The surface this binder covers lies on a bacterial DUF4258 domain-containing protein, where helices meet strands and loops. It mixes hydrophobic side chains with lysines and glutamates.

Target sequence: MDEYEFKIHSFDLLEERKIPKEWIFNTLNLPDKIEYNDDNTVHYIKTILEFGNRYLRVVVNPATKPKKIITFFFDRRIKEI

The binder is a nanobody, numbered sequentially along its chain, and it starts as: QVQLVESGGGLVQAGGSLRLSCAASGYTSSIIVMGWFRQAPGKEREGVAAMDTGSGRPLYADSVKGRFTISRDKGKNTVYLQMDSLKPEDTATYYCAAIYDDGGGYYSVQWGQGTQVTVSS

Computed backbone of the complex, before any changes:
């Protein structure tokens, strides 16, 4: 995680969601899909095979060094990648 | 295990200053972020400031930018919140929090017990 930094809201996200750090790292480092949004965020998406093939979305602000993790969640809107 | 103890709270007049301390103990090498939160009665807990323990880079809520400063002891596991130009609206219980690597594959959060800050007009 040296390239990435948590923000203040990450405390609540981590406490509520209990997402393994390996899934976050794998999504950032080996995504299945990357989306470059108009709001200047980058979304990394990975299918988590060990969690029922659910899609983990990690949203990043790339404008800083290290890059800032804004949020992460399982995106139920995704039907296929 | 990580444990956090806050100190430095108290009663202060508006416009005054306080310095909060948060001492971490236990497996402190696992801590990756330390931060400050506050909660006023009847309100949701809100983030105030945070610091990455590797880079030392601070982050602030908009409501405290320019008035509050997060810092740390070099080589120690204590973070500080310098609170200047205090307003009655800053009255709250202030909590220290840490994100740490729990050794079981997760980032987890540890909370302190809180310290009261009361700002009178």
């Amino acid at each position: 995680m040296d390239e990435y930094e948590f923000k203040i809201h990450s405390f609540d996200l981590l406490e509520e969601r209990k997402i393994p750090k390996e899934w976050i790292f794998n999504t950032l480092n080996l995504p299945d899909k990357i989306e470059y949004n108009d709001d200047n965020t980058v979304h990394y998406i990975k299918t988590i095979l060990e969690f029922g093939n659910r899609y983990l979305r990690v949203v990043v602000n790339p404008a800083t060094k290290p890059k800032k993790i804004i949020t992460f969640f399982f995106d139920r809107r995704i039907k296929e990648i | 295990q990580v444990q956090l103890v806050e100190s430095g709270g108290g009663l202060v007049q508006a416009g005054g200053s306080l310095r909060l301390s948060c001492a971490a103990s236990g497996y402190t090498s696992s801590i990756i972020v330390m931060g400050w939160f506050r909660q006023a009665p009847g309100k949701e807990r809100e983030g105030v400031a945070a610091m990455d323990t590797g880079s030392g880079r601070p982050l602030y809520a908009d409501s405290v930018k320019g008035r509050f400063t997060i810092s740390r002891d070099k080589g120690k596991n204590t973070v500080y919140l310098q609170m200047d130009s205090l307003k009655p609206e800053d009255t709250a219980t202030y909590y220290c929090a840490a994100i740490y690597d729990d050794g079981g594959g997760y980032y987890s959060v540890q909370w302190g017990q809180g310290t009261q800050v009361t700002v009178s007009s």

All structures and binding effects here are computed, not measured, and may be mistaken. Each round mutates the template, meaning the best binder so far. The first template has no reliably modelled position on the target.

In round 1, the A50R+S55G+D101N+Y106F variant may well bind less tightly than the template. These mutations span the CDR2 and CDR3 loops, but neither design docks convincingly, so contacts cannot explain the difference.

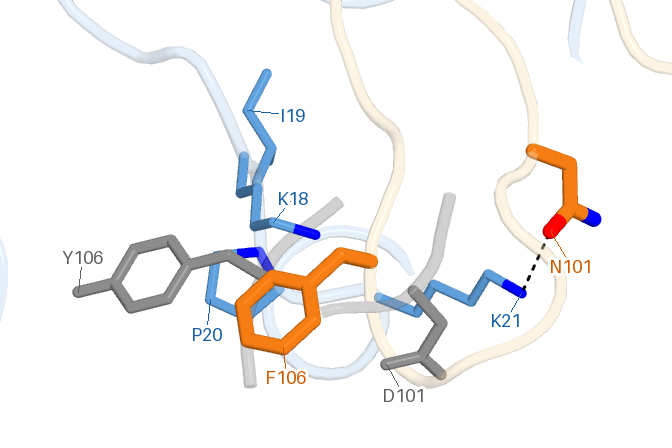
Y106F and D101N beside target K18, I19, P20 and K21, with old side chains gray, new ones orange and target residues blue. Throughout, dashed lines are the polar contacts of just the one model drawn; only those that persist from model to model count as bonds in the text.

Consider I32Y+G35S+A98I+Y107L, which is predicted to improve binding. A defined interface appears. In CDR3, L107 rests against target L14, K21 and F72 and forms a backbone hydrogen bond with target I19, while I98 grazes target F11. In CDR1, S35 packs against that same phenylalanine and Y32 brushes target K21. Leucine plausibly suits its largely hydrophobic surroundings, though the four mutations share the credit. All enter the template.

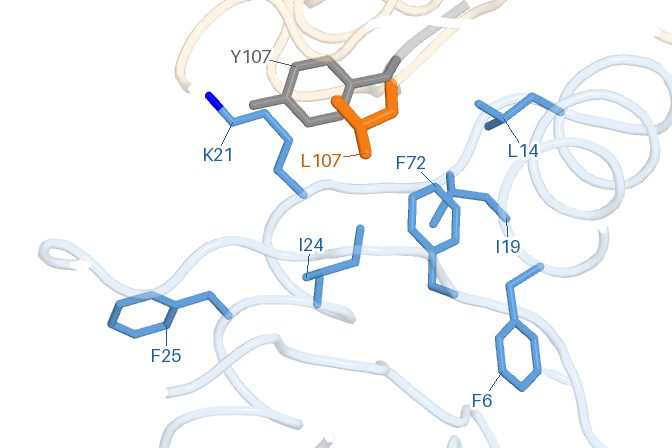
Y107L among target F6, L14, I19, K21 and F72.

D52N+L59E, both in CDR2, makes predicted binding stronger. D52 had a salt bridge to target K7; N52 instead lies against target E5 and hydrogen-bonds to the backbone of target F6. L59 lay against target E3, Y4 and K7; E59 contacts target K7 and I8, hydrogen-bonding to the latter's backbone. Binder S55 also gains a hydrogen bond to target E5. Moving the negative charge away from that glutamate may help, and both mutations are kept.

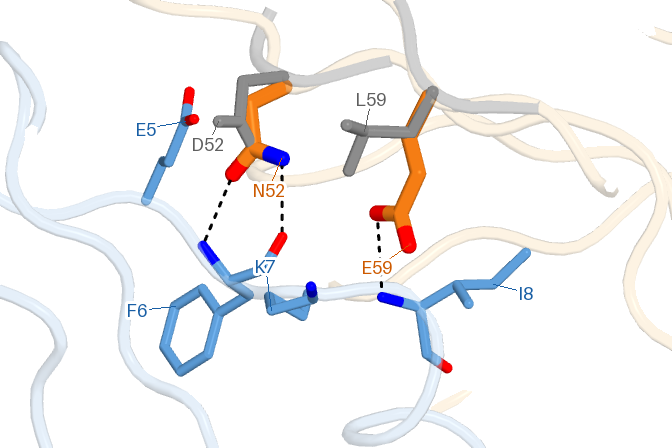
L59E and D52N along target E5, F6, K7 and I8, with the old binder laid onto the new pose.

The V33A+N52D+E59L+I98A variant of round 4 may well bind far less tightly in the model. No dependable pose remains. It reverses three accepted mutations and shortens binder V33, which touched target F6 and F11, so both polar and hydrophobic losses could contribute.

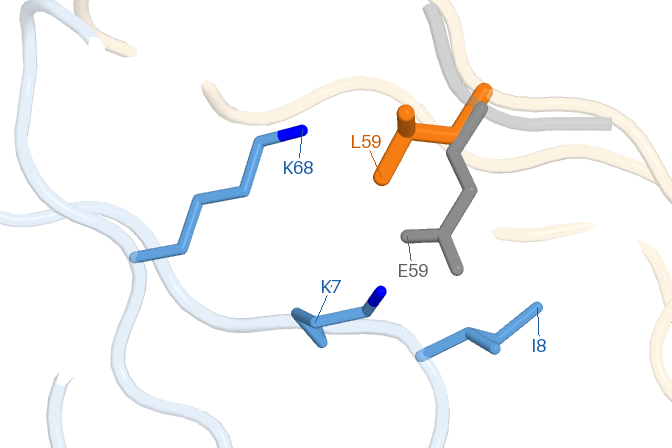
E59L near target K7, I8 and K68, with the variant laid onto the earlier pose.

Next comes R57Q in CDR2, which tends to improve computed binding. Arginine made a salt bridge with target E5 and a hydrogen bond to the backbone of target K65, whereas glutamine only skims target E5, K65 and K68. The contacts do not explain the gain, although removing a positive charge near two lysines might. Q57 joins the template.

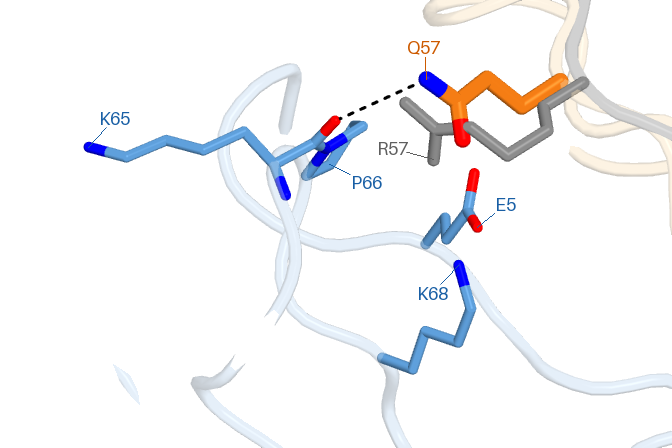
R57Q near target E5, K65, P66 and K68.

D102N+G105R, in CDR3, makes predicted binding much weaker. The binder shifts, giving up the salt bridge from D102 to target K18 and the backbone hydrogen bonds from G105 and L107 to target K21 and I19. N102 hardly reaches target E3, while R105 finds target E5, F6 and F11. These new contacts apparently cannot replace the loop's former hold.

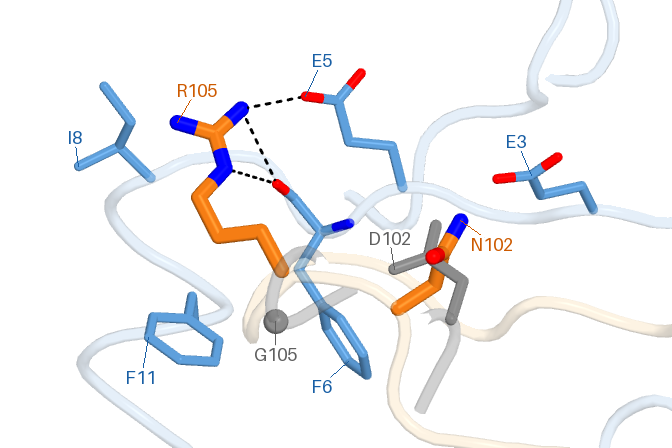
G105R and D102N with target E3, E5, F6 and F11, the old binder laid onto the new pose.

Taken alone, E59Y is expected to bind far less tightly than the template. In the template, E59 pairs with target K7 and hydrogen-bonds to the backbone of target I8. Tyrosine keeps no lasting contact, and binder Y32, A50 and S55 lose contacts too. The glutamate seems to help seat CDR2 in a way an aromatic ring cannot.

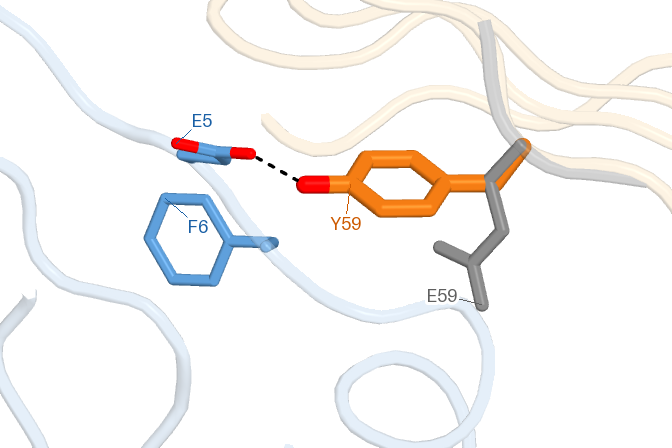
E59Y with target E5 and F6, the old binder laid onto the new pose.

Consider A97W, which sharply worsens predicted binding. Alanine at the base of CDR3 sits against target F11, and with tryptophan there the model finds no settled complex. There is probably too little room for so large a ring.

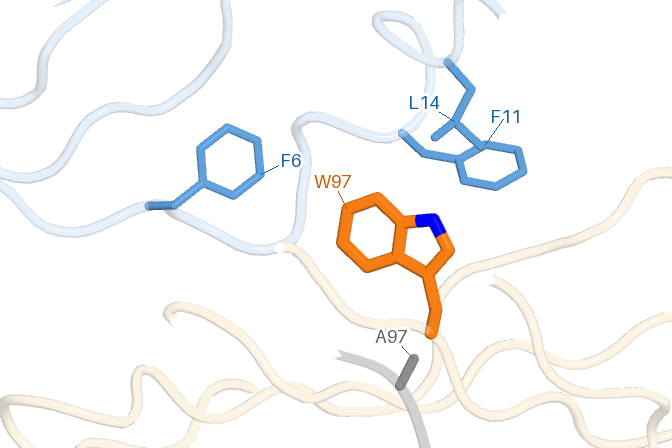
A97W beside target F6, F11 and L14.

Q57R+L107Y makes computed binding much weaker. Both mutations restore starting residues, and the docking becomes uncertain again. Arginine was already disfavored in round 5, and tyrosine may fit poorly where leucine nestles among target F6, L14 and K21.

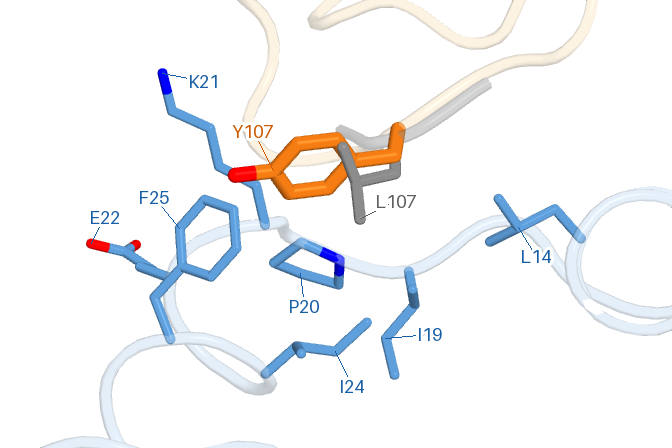
L107Y near target L14, I19, K21 and I24, with the variant laid onto the earlier pose.

In round 10, the N52R variant may well bind far less tightly, by prediction. Arginine still touches target E5, but it loses asparagine's hydrogen bond to the target F6 backbone and brings positive charge close to target K68. Binder S55 loses its contacts and binder E59 its salt bridge. Repulsion and extra length may both unsettle CDR2.

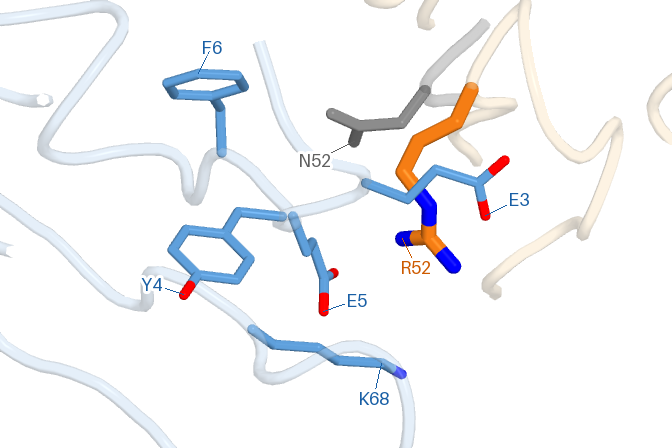
N52R near target E5, F6 and K68.

Take S55I+A97V+I99V, which greatly worsens modelled binding. Isoleucine cannot make the side-chain hydrogen bond that S55 offered target E5, and packing against target P66 goes too. The binder moves, and neither valine holds a contact, whereas A97 touched target F11 and I99 covered target S10, F11 and L14. Even modest changes of shape may matter here, though their effects cannot be separated.

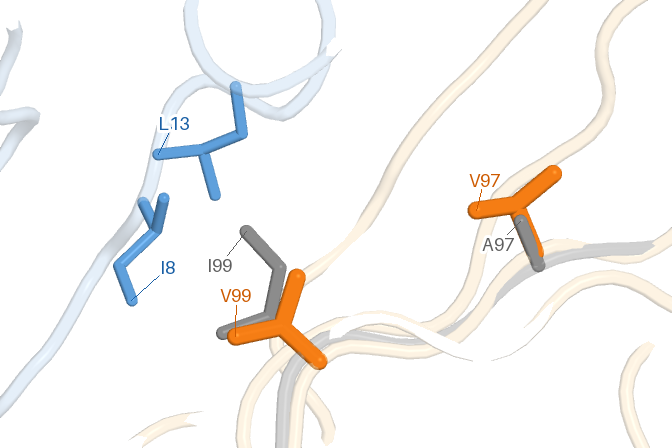
I99V and A97V with target I8 and L13, the old binder laid onto the new pose.

A50G+G54S+Y106Q makes predicted binding much weaker, leaving no trustworthy pose. A50 had rested on target I8, and the Y106 ring on target K18, I19 and P20, while G54 had no stable contact. Lost packing surface is a plausible cause.

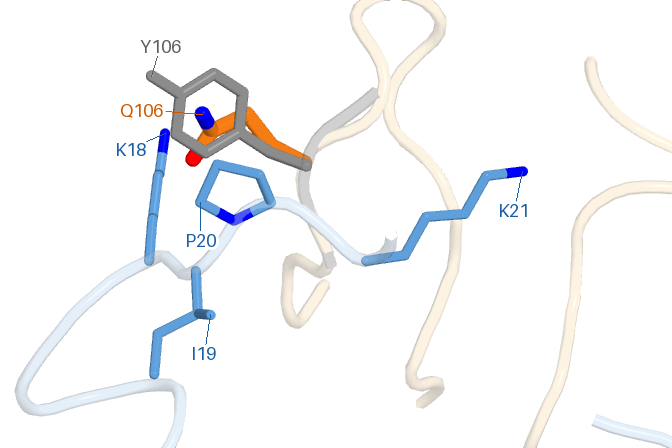
Y106Q beside target K18, I19, P20 and K21.

On its own, S35Q is expected to bind less tightly than the template. Serine sat against target F11; glutamine only brushes target K7, I8 and H9. Binder V33 and F37 also lose their packing on that phenylalanine, despite new contacts from binder Y32 and F37 elsewhere. The longer side chain probably crowds the patch.

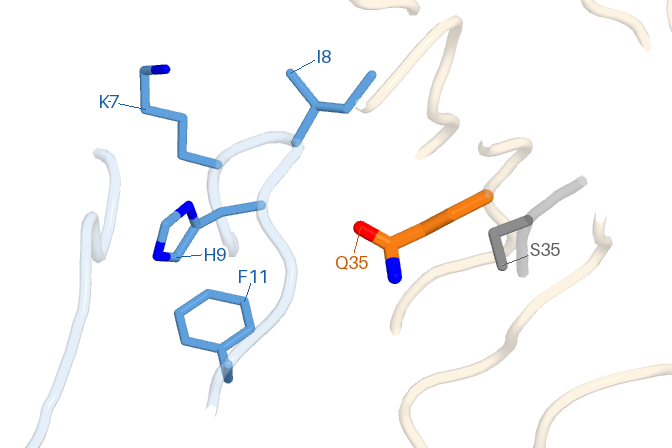
S35Q near target K7, I8, H9 and F11.

Consider N52D+E59L+L107W, which is predicted to worsen binding greatly. No convincing complex forms. The variant undoes the CDR2 pair that bonded to the target backbone and puts a bulky ring in leucine's place, and either change could be responsible.

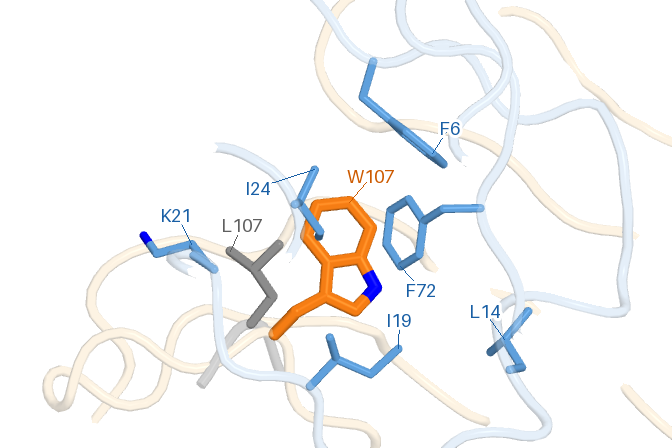
L107W among target F6, L14, I19, K21 and F72.

S35G+N52D+G105S+Y106K makes computed binding much weaker, again without a clear pose. D52 would put an acid beside target E5, and K106 would trade an aromatic ring for a positive charge near target K18. Serine might also restrict the backbone that G105 presents to target K21. No one mutation can be blamed.

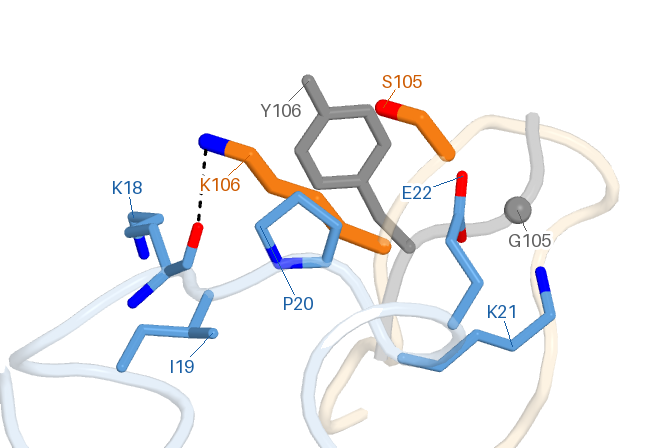
Y106K and G105S beside target K18, I19, P20 and K21.

Taken alone, the S35G variant may well bind more tightly in the model. Glycine has only a glancing contact with target F11, where serine packed against it. Together with S35Q, this suggests that the position is best left small, giving the target's ring room. It also points to the other mutations for the previous round's loss. G35 returns to the template.

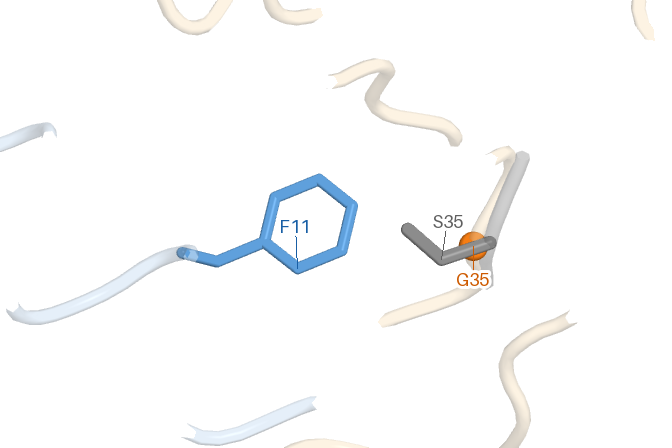
S35G beside target F11.

Now take V33R+N52D+Q57R+L107Y, which severely worsens predicted binding. The pose can no longer be trusted. Arginine replaces a valine that lay on target F6 and F11, a likely mismatch for those rings. Three earlier substitutions are also reversed, including Q57, which in this template hydrogen-bonds to target K68 and the backbone of target K65.

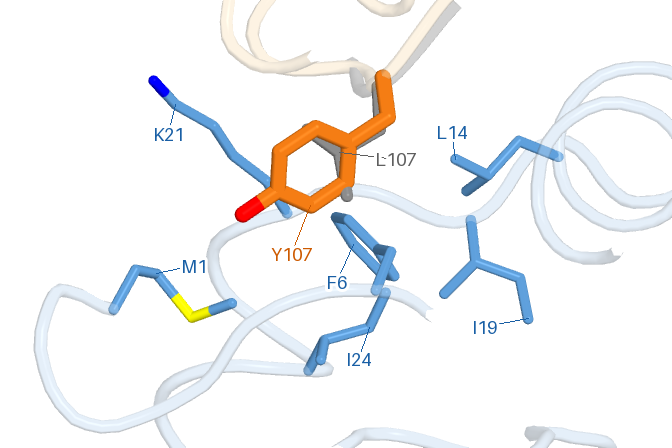
L107Y among target F6, L14, I19 and K21.

S30G+V33I+D101Q makes predicted binding stronger. I33 keeps valine's contacts with target F6 and F11 and adds target K7. Q101 still lies against target K21, without aspartate's salt bridge, and binder Y32 gains packing there. Position 30 has no persistent contact either way. Binder R45 and E59 also lose salt bridges, so better packing may outweigh charge pairing, though no mutation is tested separately. All three are kept.

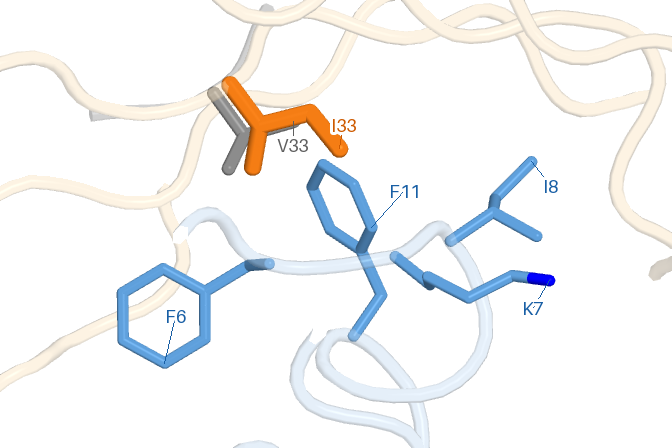
V33I beside target F6, K7, I8 and F11.

This last template is the best design overall, with a confidently modelled interface and far better predicted binding than the start. It carries S30G+I32Y+V33I+D52N+R57Q+L59E+A98I+D101Q+Y107L.

Final sequence: QVQLVESGGGLVQAGGSLRLSCAASGYTSGIYIMGWFRQAPGKEREGVAAMNTGSGQPEYADSVKGRFTISRDKGKNTVYLQMDSLKPEDTATYYCAIIYQDGGGYLSVQWGQGTQVTVSS

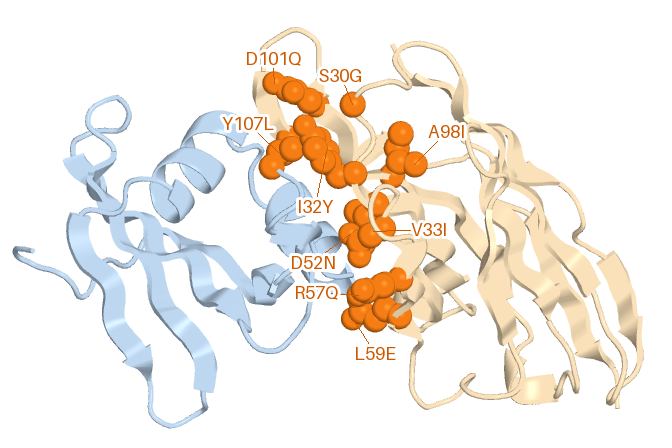
The final complex, with the target pale blue, the binder pale orange and side chains that differ from the start as orange spheres.

The predictions favor a close hydrophobic fit over target F6, I8, F11 and L14, supplied by binder Y32, I33, F37, A50, I99, L107 and V109, with small residues at binder positions 35 and 97. In CDR2 they favor neutral hydrogen-bonding side chains at 52, 55 and 57, facing target E5, F6, K65 and K68, and glutamate at 59 to reach the target I8 backbone. Along target K18 to K21, they favor keeping binder D102 for its salt bridge, Y106 for its ring, and the backbone hydrogen bonds of G105 and L107.

The models disfavor bulk at binder positions 35 and 97, arginine at 52 or 57, and tyrosine at 59. Aromatic residues at 107 and aspartate at 52 also look unpromising, though they are only tested alongside other changes. A salt bridge alone is a poor guide on this surface, since several designs that give one up are predicted to bind better.